The target is a response regulatory domain-containing protein from Flavobacteriaceae.

Target sequence: MNNLERLNTILLVDDDEASNFLHSIFINKLDLDVNINSALNGQEAIEFILGKGQEELELPCMVMLDLRMPIMDGWQFMKAYEELVPKKLKDQITIVLVTISDNKEDKERAIANEYIADFSQKPLSDATFKALIHKHYNLATT

Starting nanobody, numbered sequentially along the chain: DVQLQESGGGLVQAGGSLRLSCAASGSISDFYIMGWWRQAPGKEREFVARITSDGTINLADSVKGRFTISIDSAENTLALQMNRLKPEDTAVYYCFALLDRHYWGQGTQVTVSS

Structure prediction before any mutation:
Amino acid sequence: MNNLERLNTILLVDDDEASNFLHSIFINKLDLDVNINSALNGQEAIEFILGKGQEELELPCMVMLDLRMPIMDGWQFMKAYEELVPKKLKDQITIVLVTISDNKEDKERAIANEYIADFSQKPLSDATFKALIHKHYNLATT
Amino acid sequence: DVQLQESGGGLVQAGGSLRLSCAASGSISDFYIMGWWRQAPGKEREFVARITSDGTINLADSVKGRFTISIDSAENTLALQMNRLKPEDTAVYYCFALLDRHYWGQGTQVTVSS
Repeated sequence: MNNLERLNTILLVDDDEASNFLHSIFINKLDLDVNINSALNGQEAIEFILGKGQEELELPCMVMLDLRMPIMDGWQFMKAYEELVPKKLKDQITIVLVTISDNKEDKERAIANEYIADFSQKPLSDATFKALIHKHYNLATT
Repeated sequence: DVQLQESGGGLVQAGGSLRLSCAASGSISDFYIMGWWRQAPGKEREFVARITSDGTINLADSVKGRFTISIDSAENTLALQMNRLKPEDTAVYYCFALLDRHYWGQGTQVTVSS
């Protein structure tokens, strides 16, 4: 995993709008200058990365990816991501899987995937987001 | 900051061709993705074509075989060659680039008459 200099975008990918909203509140408590965007499924997430609409992606980007979603689940997202996103762009994106359970098969599959940087178990908190950001990026002190 | 400016739009009869160009004000040599989107009146902006930094090209199913996308990095331009145009291709066409963030052009109108 590369330590990226500064995080500019967090993409929250979860079919539960209430979870996306709550997680945005946790991130906002950190008082970081970061864009927070949401997607309700893997299809919306991949389209955000590839440039659909007027949403603003600024690199580097951290993706908080829930596994269970309708239309396109987290594993289907990873397949599309691997196929469609160029390697140089993948170097600017940190994918963190998020799940309710400590499912051994999902955890082993995540560890085996070179493009999945981390695995986090719900429930998330502002402390969880701070720890993930610090682990993968340099926090701004301003 | 990069500014993108489209040109080459206009009115053309069905079956005809147009070539759109997109000039960039700054270097696009380190782009991740460049492409074209379009928006017809009353509709959402839709994907047309993209080229990635590794040279991979993707086209929407509706334009495969008719449209070609290319980049001239020496000229700092992105092009869209549109052949066998149909009335359904009528839209404002937007140039798009992902470098450090998303950049969009102002759009150029393409109108295809029957």

All structures and outcomes described here are model predictions, and none comes from an experiment.

## Round 1: L98M+D100R+R101F

In the binder's CDR3, Leu98 rests against target Leu57 and Leu89, Asp100 shares a backbone hydrogen bond with target Leu59, and Arg101 touches target Glu58. The swaps are predicted to weaken binding greatly. The variant cannot be placed reliably, perhaps because moving the positive charge and reshaping Leu98 disturb the loop's fit.

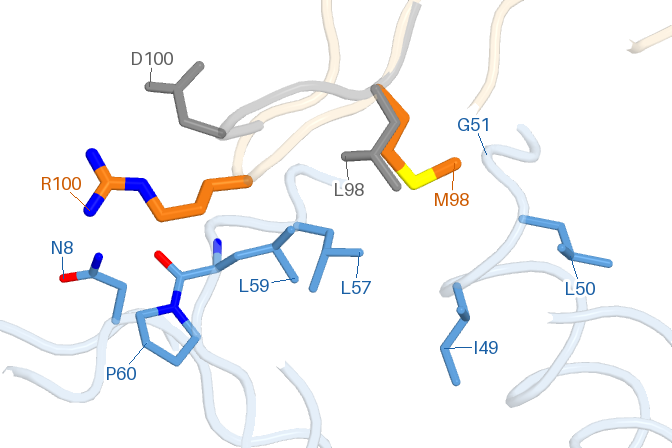
D100R and L98M on the earlier pose near target Leu57 and Leu59, with old side chains gray, new ones orange and target residues blue. Dashes in these pictures mark polar contacts in a single prediction; the discussion ignores those that don't recur across predictions.

## Round 2: T52K+H102P

CDR2 Thr52 touches target Pro86, while CDR3 His102 contacts target Gly51 and Leu57 and hydrogen-bonds to the backbones of Glu55 and Leu57. The variant is expected to be a much weaker binder. Its position is uncertain. Proline lacks a backbone NH and could break the pairing with Leu57, though the lysine may also contribute.

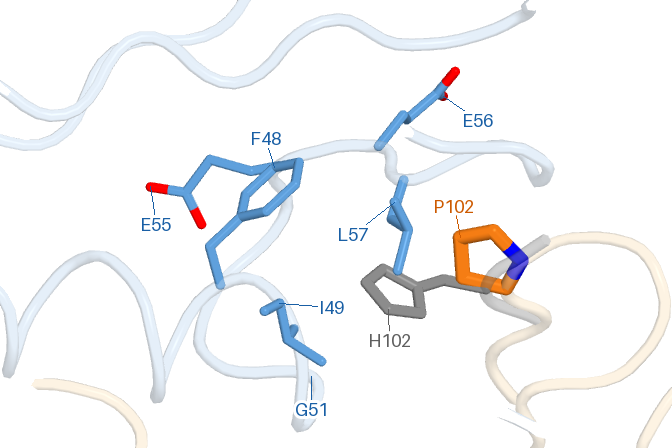
H102P laid onto the earlier pose, near target Gly51, Glu55 and Leu57.

## Round 3: Y32R+I33L+D100Y

In CDR1, Tyr32 lies against target Leu59, Lys88, Leu89 and Gln92, and Ile33 meets target Leu50. Asp100 pairs with the target backbone at Leu59. The modelled interface deteriorates sharply, and no dependable arrangement emerges. Arginine at 32 may suit the leucines and the positive Lys88 poorly.

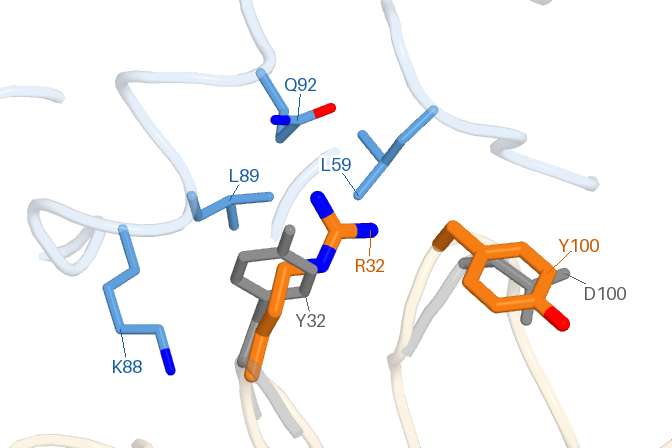
Y32R and D100Y laid onto the earlier pose, near target Leu59, Lys88 and Leu89.

## Round 4: I33V+H102R

Binder Ile33 contacts target Leu50, and His102 sits along the target loop between Gly51 and Leu57. This pair is expected to hurt considerably. The binding geometry becomes unclear. Valine may fall short of Leu50, or flexible arginine may fit the loop less well than a ring.

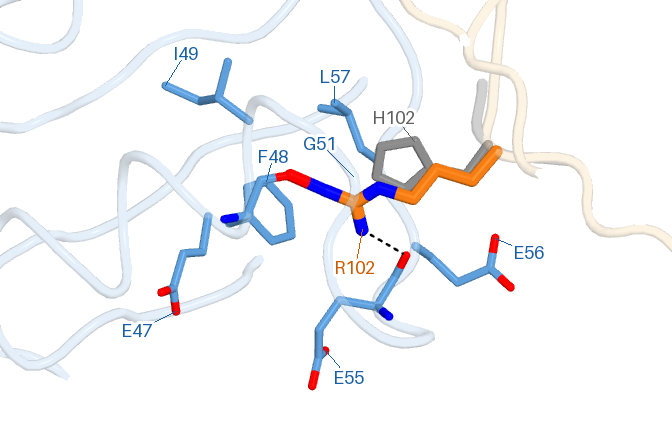
H102R near target Gly51, Glu55 and Leu57.

## Round 5: Y32T+I33A+L98I

Binder Tyr32, Ile33 and Leu98 together cover target Leu50, Leu57, Leu59 and Leu89. The variant is predicted to bind far worse. It finds no well-defined placement, plausibly because two smaller side chains and a differently branched one leave this hydrophobic patch poorly filled.

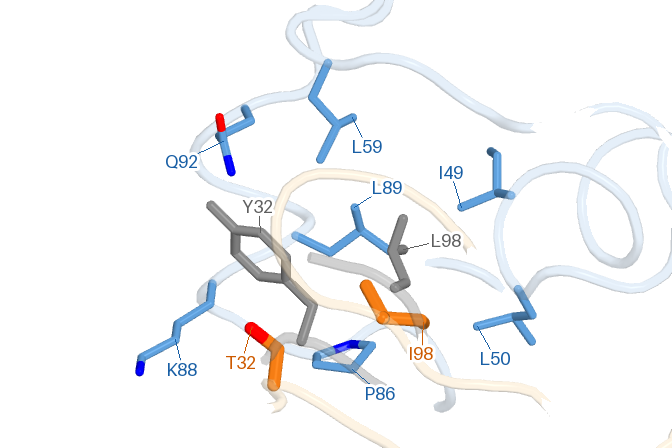
Y32T and L98I near target Leu50, Leu59 and Leu89.

## Round 6: S53D+D100S

CDR2 Ser53 only grazes target Pro86 and Lys88, and Asp100 holds target Leu59 through its backbone. Predicted binding is essentially unchanged, and the starting design remains the running best. Asp53 now contacts Lys88, and binder Phe96 reaches target Leu50, without net benefit. Ser100 keeps the backbone bond, which evidently does not need an acidic side chain.

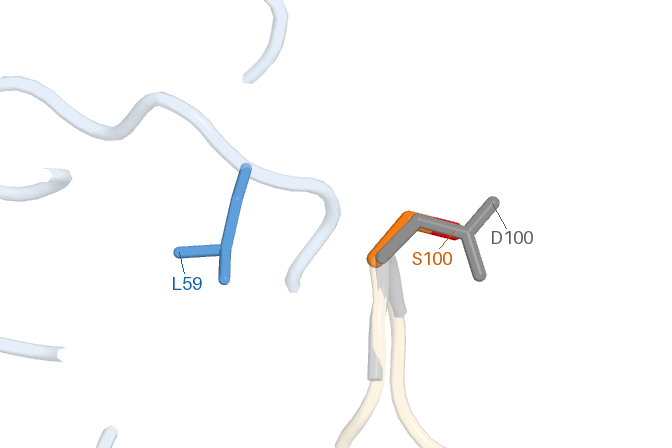
D100S beside target Leu59.

## Round 7: Y32W+F96L

Binder Tyr32 occupies the patch around target Leu59 and Leu89, and CDR3 Phe96 lies on target Gly51. The swaps are expected to hurt badly. No trustworthy complex results. Tryptophan may be too large for its site, or leucine may miss the flat contact a ring makes with glycine.

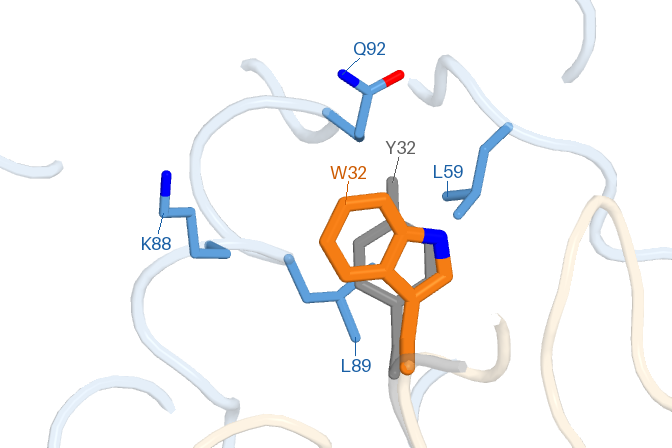
Y32W near target Leu59, Lys88, Leu89 and Gln92.

## Round 8: S29D+D100N+H102Y

CDR1 Ser29 has no persistent target contact. Asp100 bonds to the target backbone at Leu59, and His102 at Glu55 and Leu57. The combination is predicted to strengthen binding greatly and becomes the running best.

Tyr102 trades the histidine's hydrogen bonds for bonds to the backbones of target Ile49, Leu50 and Gly51, while resting against Gly51, Glu55 and Leu57. Binder framework residues Trp37 and Trp104 gain contacts with target Gly53 and Gln54, respectively. Asn100 keeps its backbone bond, and Asp29 stays off the interface. Tyrosine's longer reach and hydroxyl plausibly anchor the helix end, but no swap is isolated, and the changes in charge could also matter.

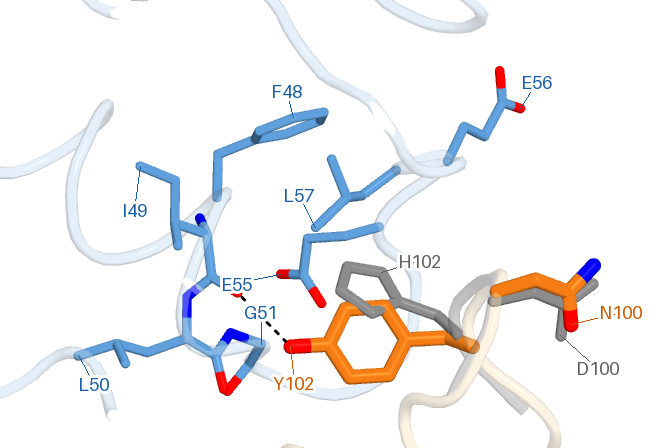
H102Y and D100N near target Ile49, Leu50, Gly51, Glu55 and Leu57.

## Round 9: T56Y+N58S

CDR2 Thr56 and Asn58 each just brush target Leu84. The modelled interface improves, and the running best takes on both swaps.

Tyr56 settles against Leu84, while Ser58 makes no lasting contact. Binder Trp37 and Arg45 engage target Gln54, the latter by a hydrogen bond, and Phe96 gains target Lys52. Trp37 and Trp104 lose target Gly53, and Tyr102 loses its bond to Ile49. The larger ring probably covers Leu84 better, although the serine and these shifts may share the credit.

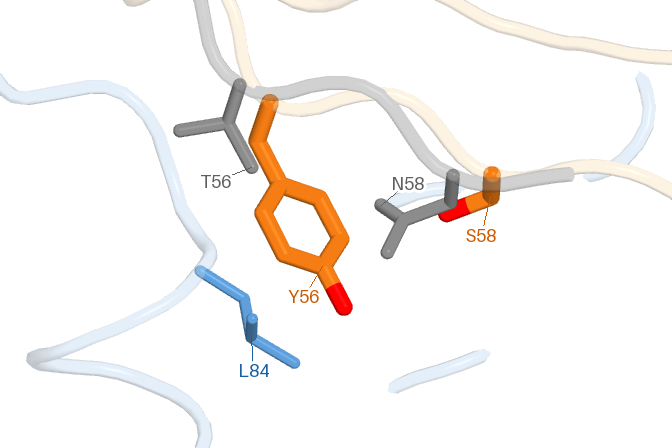
T56Y and N58S beside target Leu84.

## Round 10: D54W+Y56S

CDR2 Asp54 contacts target Pro86 and hydrogen-bonds to the backbone of Lys87, while Tyr56 covers target Leu84. The variant is predicted to bind much worse than the running best. Its placement is unreliable. Serine probably uncovers Leu84, and bulky tryptophan cannot mimic aspartate's carboxylate.

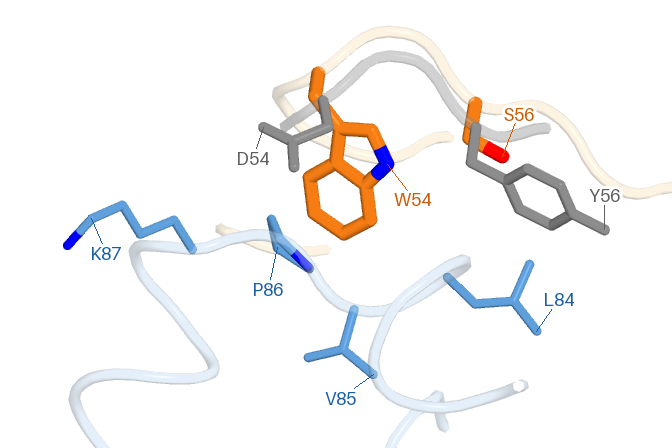
D54W and Y56S near target Leu84, Pro86 and Lys87.

## Round 11: D54G+L99G

Binder Asp54 engages target Pro86 and Lys87, whereas CDR3 Leu99 has only marginal contact with target Leu59. These swaps are predicted to weaken binding substantially.

Gly54 hardly reaches Pro86 and loses the Lys87 bond, while Gly99 remains peripheral. Binder Arg45 and Arg50 lose hydrogen bonds to target Gln54 and Gly51. Trp37 shifts from target Gln54 to Gly51 and Lys52, and Ile33 gains target Leu89. The lost bonds are a likely cost, and glycines may also loosen both loops.

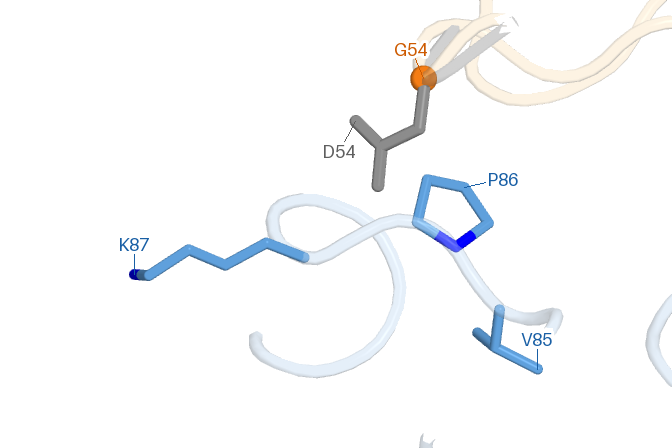
D54G near target Val85, Pro86 and Lys87.

## Round 12: Y32M+L99V+R101N

Binder Tyr32 touches target Leu59, Lys88 and Leu89, Leu99 skims target Leu59, and Arg101 lies against target Glu58. A far weaker binder is expected. The model cannot settle on a complex. Losing the ring at 32 or the positive charge beside Glu58 could be responsible.

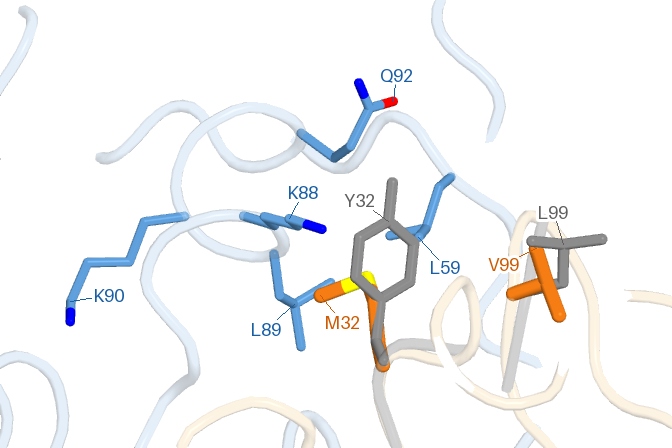
Y32M and L99V laid onto the earlier pose, near target Leu59, Lys88 and Leu89.

## Round 13: F96Y+L98R+N100Y

Binder Phe96 lies over target Lys52 and Gly53, Leu98 meets target Leu57 and Leu89, and Asn100 pairs with the Leu59 backbone. The modelled interface deteriorates severely, leaving the orientation in doubt. Burying arginine's charge between leucines is a likely penalty, though either tyrosine could add to it.

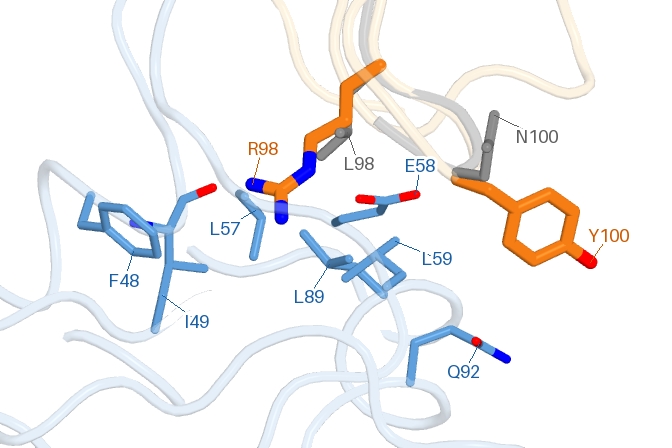
N100Y and L98R laid onto the earlier pose, near target Leu57, Leu59 and Leu89.

## Round 14: Y32N+S53M+D54L

Binder Tyr32 contacts target Leu59, Lys88 and Leu89, Ser53 grazes target Pro86, and Asp54 engages Pro86 and Lys87. The swaps are expected to hurt greatly.

The nanobody docks differently. Asn32 hydrogen-bonds to target Asn35 and the Ile36 backbone and touches Asn37. Leu54 meets target Phe48 and Lys52, and Met53 has no stable partner. The move suggests that the original anchors are lost and the new contacts cannot compensate.

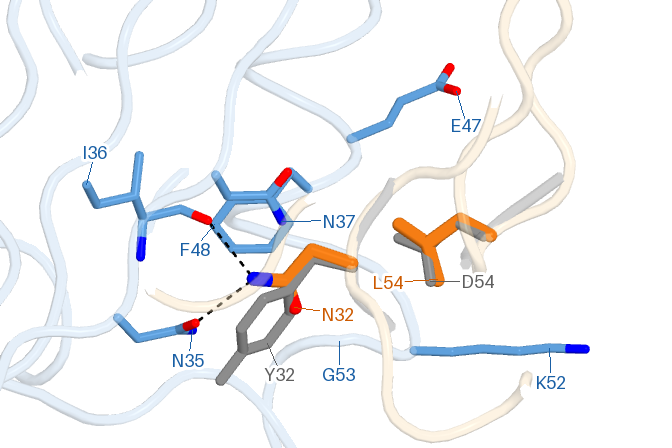
Y32N and D54L, with the old binder laid onto the new pose, near target Asn35, Ile36, Asn37, Phe48 and Lys52.

## Round 15: Y32F+R50Y

Binder Tyr32 rests on target Leu59, Lys88 and Leu89. CDR2 Arg50 touches target Leu50 and hydrogen-bonds to the Gly51 backbone. The pair is predicted to weaken binding sharply, and yields no credible placement. Phenylalanine preserves the ring, so losing arginine's bond is a plausible cause, although Tyr32's hydroxyl may matter too.

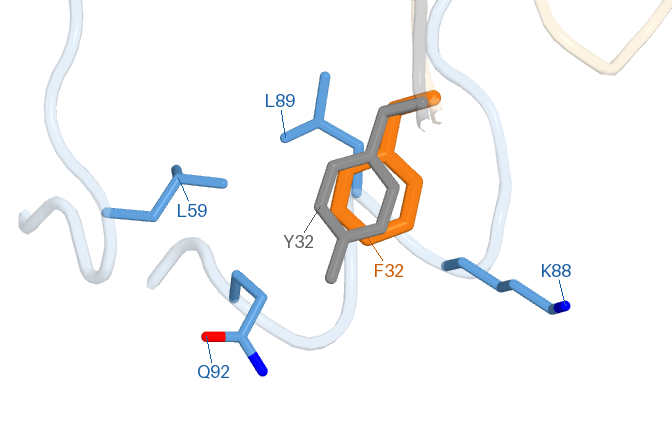
Y32F near target Leu59, Lys88, Leu89 and Gln92.

## Round 16: I33R+L98Y

Binder Ile33 meets target Leu50, and Leu98 meets target Leu57 and Leu89. The result is expected to be a much weaker binder. Where it sits is unresolved. A charged group and a larger ring probably fit poorly among these leucines.

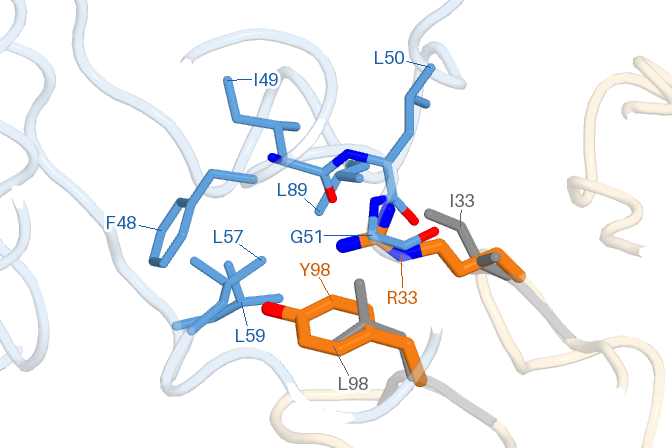
L98Y and I33R laid onto the earlier pose, near target Leu50, Leu57 and Leu89.

## Round 17: D54V+F96V+R101I

Binder Asp54 engages target Pro86 and Lys87, Phe96 covers target Lys52 and Gly53, and Arg101 touches target Glu58. The variant is predicted to bind far worse. No convincing complex forms, perhaps because the swaps remove a hydrogen-bonding group, a ring and a complementary charge together.

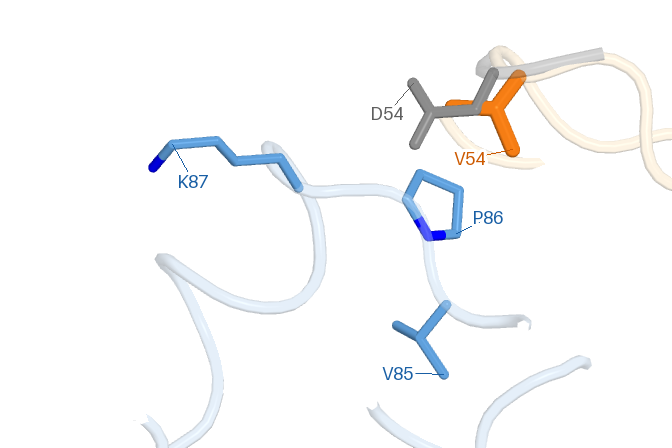
D54V near target Val85, Pro86 and Lys87.

## The overall best design

The best design comes from round 9 and carries S29D+T56Y+N58S+D100N+H102Y. It is predicted to bind far better than the starting nanobody, with a confidently modelled interface.

Final sequence: DVQLQESGGGLVQAGGSLRLSCAASGSIDDFYIMGWWRQAPGKEREFVARITSDGYISLADSVKGRFTISIDSAENTLALQMNRLKPEDTAVYYCFALLNRYYWGQGTQVTVSS

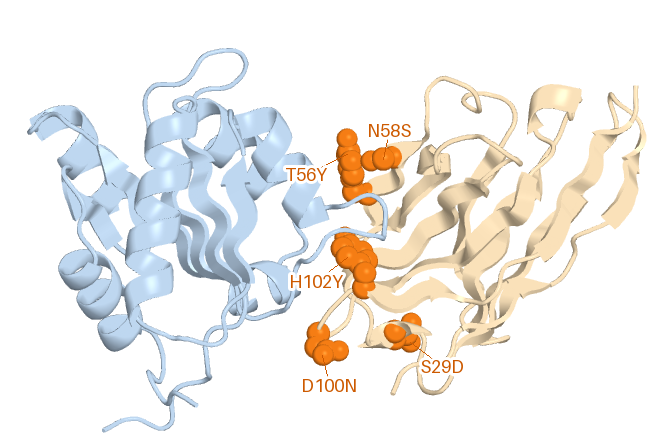
The whole final complex, with the target pale blue, the binder pale orange and the side chains that differ from the start as orange spheres.

## What the target wants

The predictions favor hydrophobic cover of target Leu50, Leu57, Leu59 and Leu89 by binder Tyr32, Ile33 and Leu98. Every variant altering these binder residues is predicted to bind much worse, even with conservative swaps. Each contains several swaps, however, so individual requirements remain inferences.

Along the target stretch from Leu50 to Leu59, the predictions favor rings and hydrogen bonds. Binder Tyr102 bonds to the Leu50 backbone and lies on the following loop, alongside Phe96. Binder Arg50 bonds to the Gly51 backbone, Arg101 meets Glu58, and framework Trp37, Arg45 and Phe47 engage Gln54 or Lys52. Position 100 pairs with Leu59 through its backbone and accepts the small polar residues Asp, Ser and Asn.

At target Leu84 to Lys87, the favored arrangement is an aromatic residue at binder position 56 over Leu84, Thr52 against Pro86, and Asp54 bonded to the Lys87 backbone.

The predictions argue against adding charge or changing side-chain size within the leucine patch, removing Asp54, Arg50 or Phe96, and placing proline or arginine at 102 or bulky residues at 100.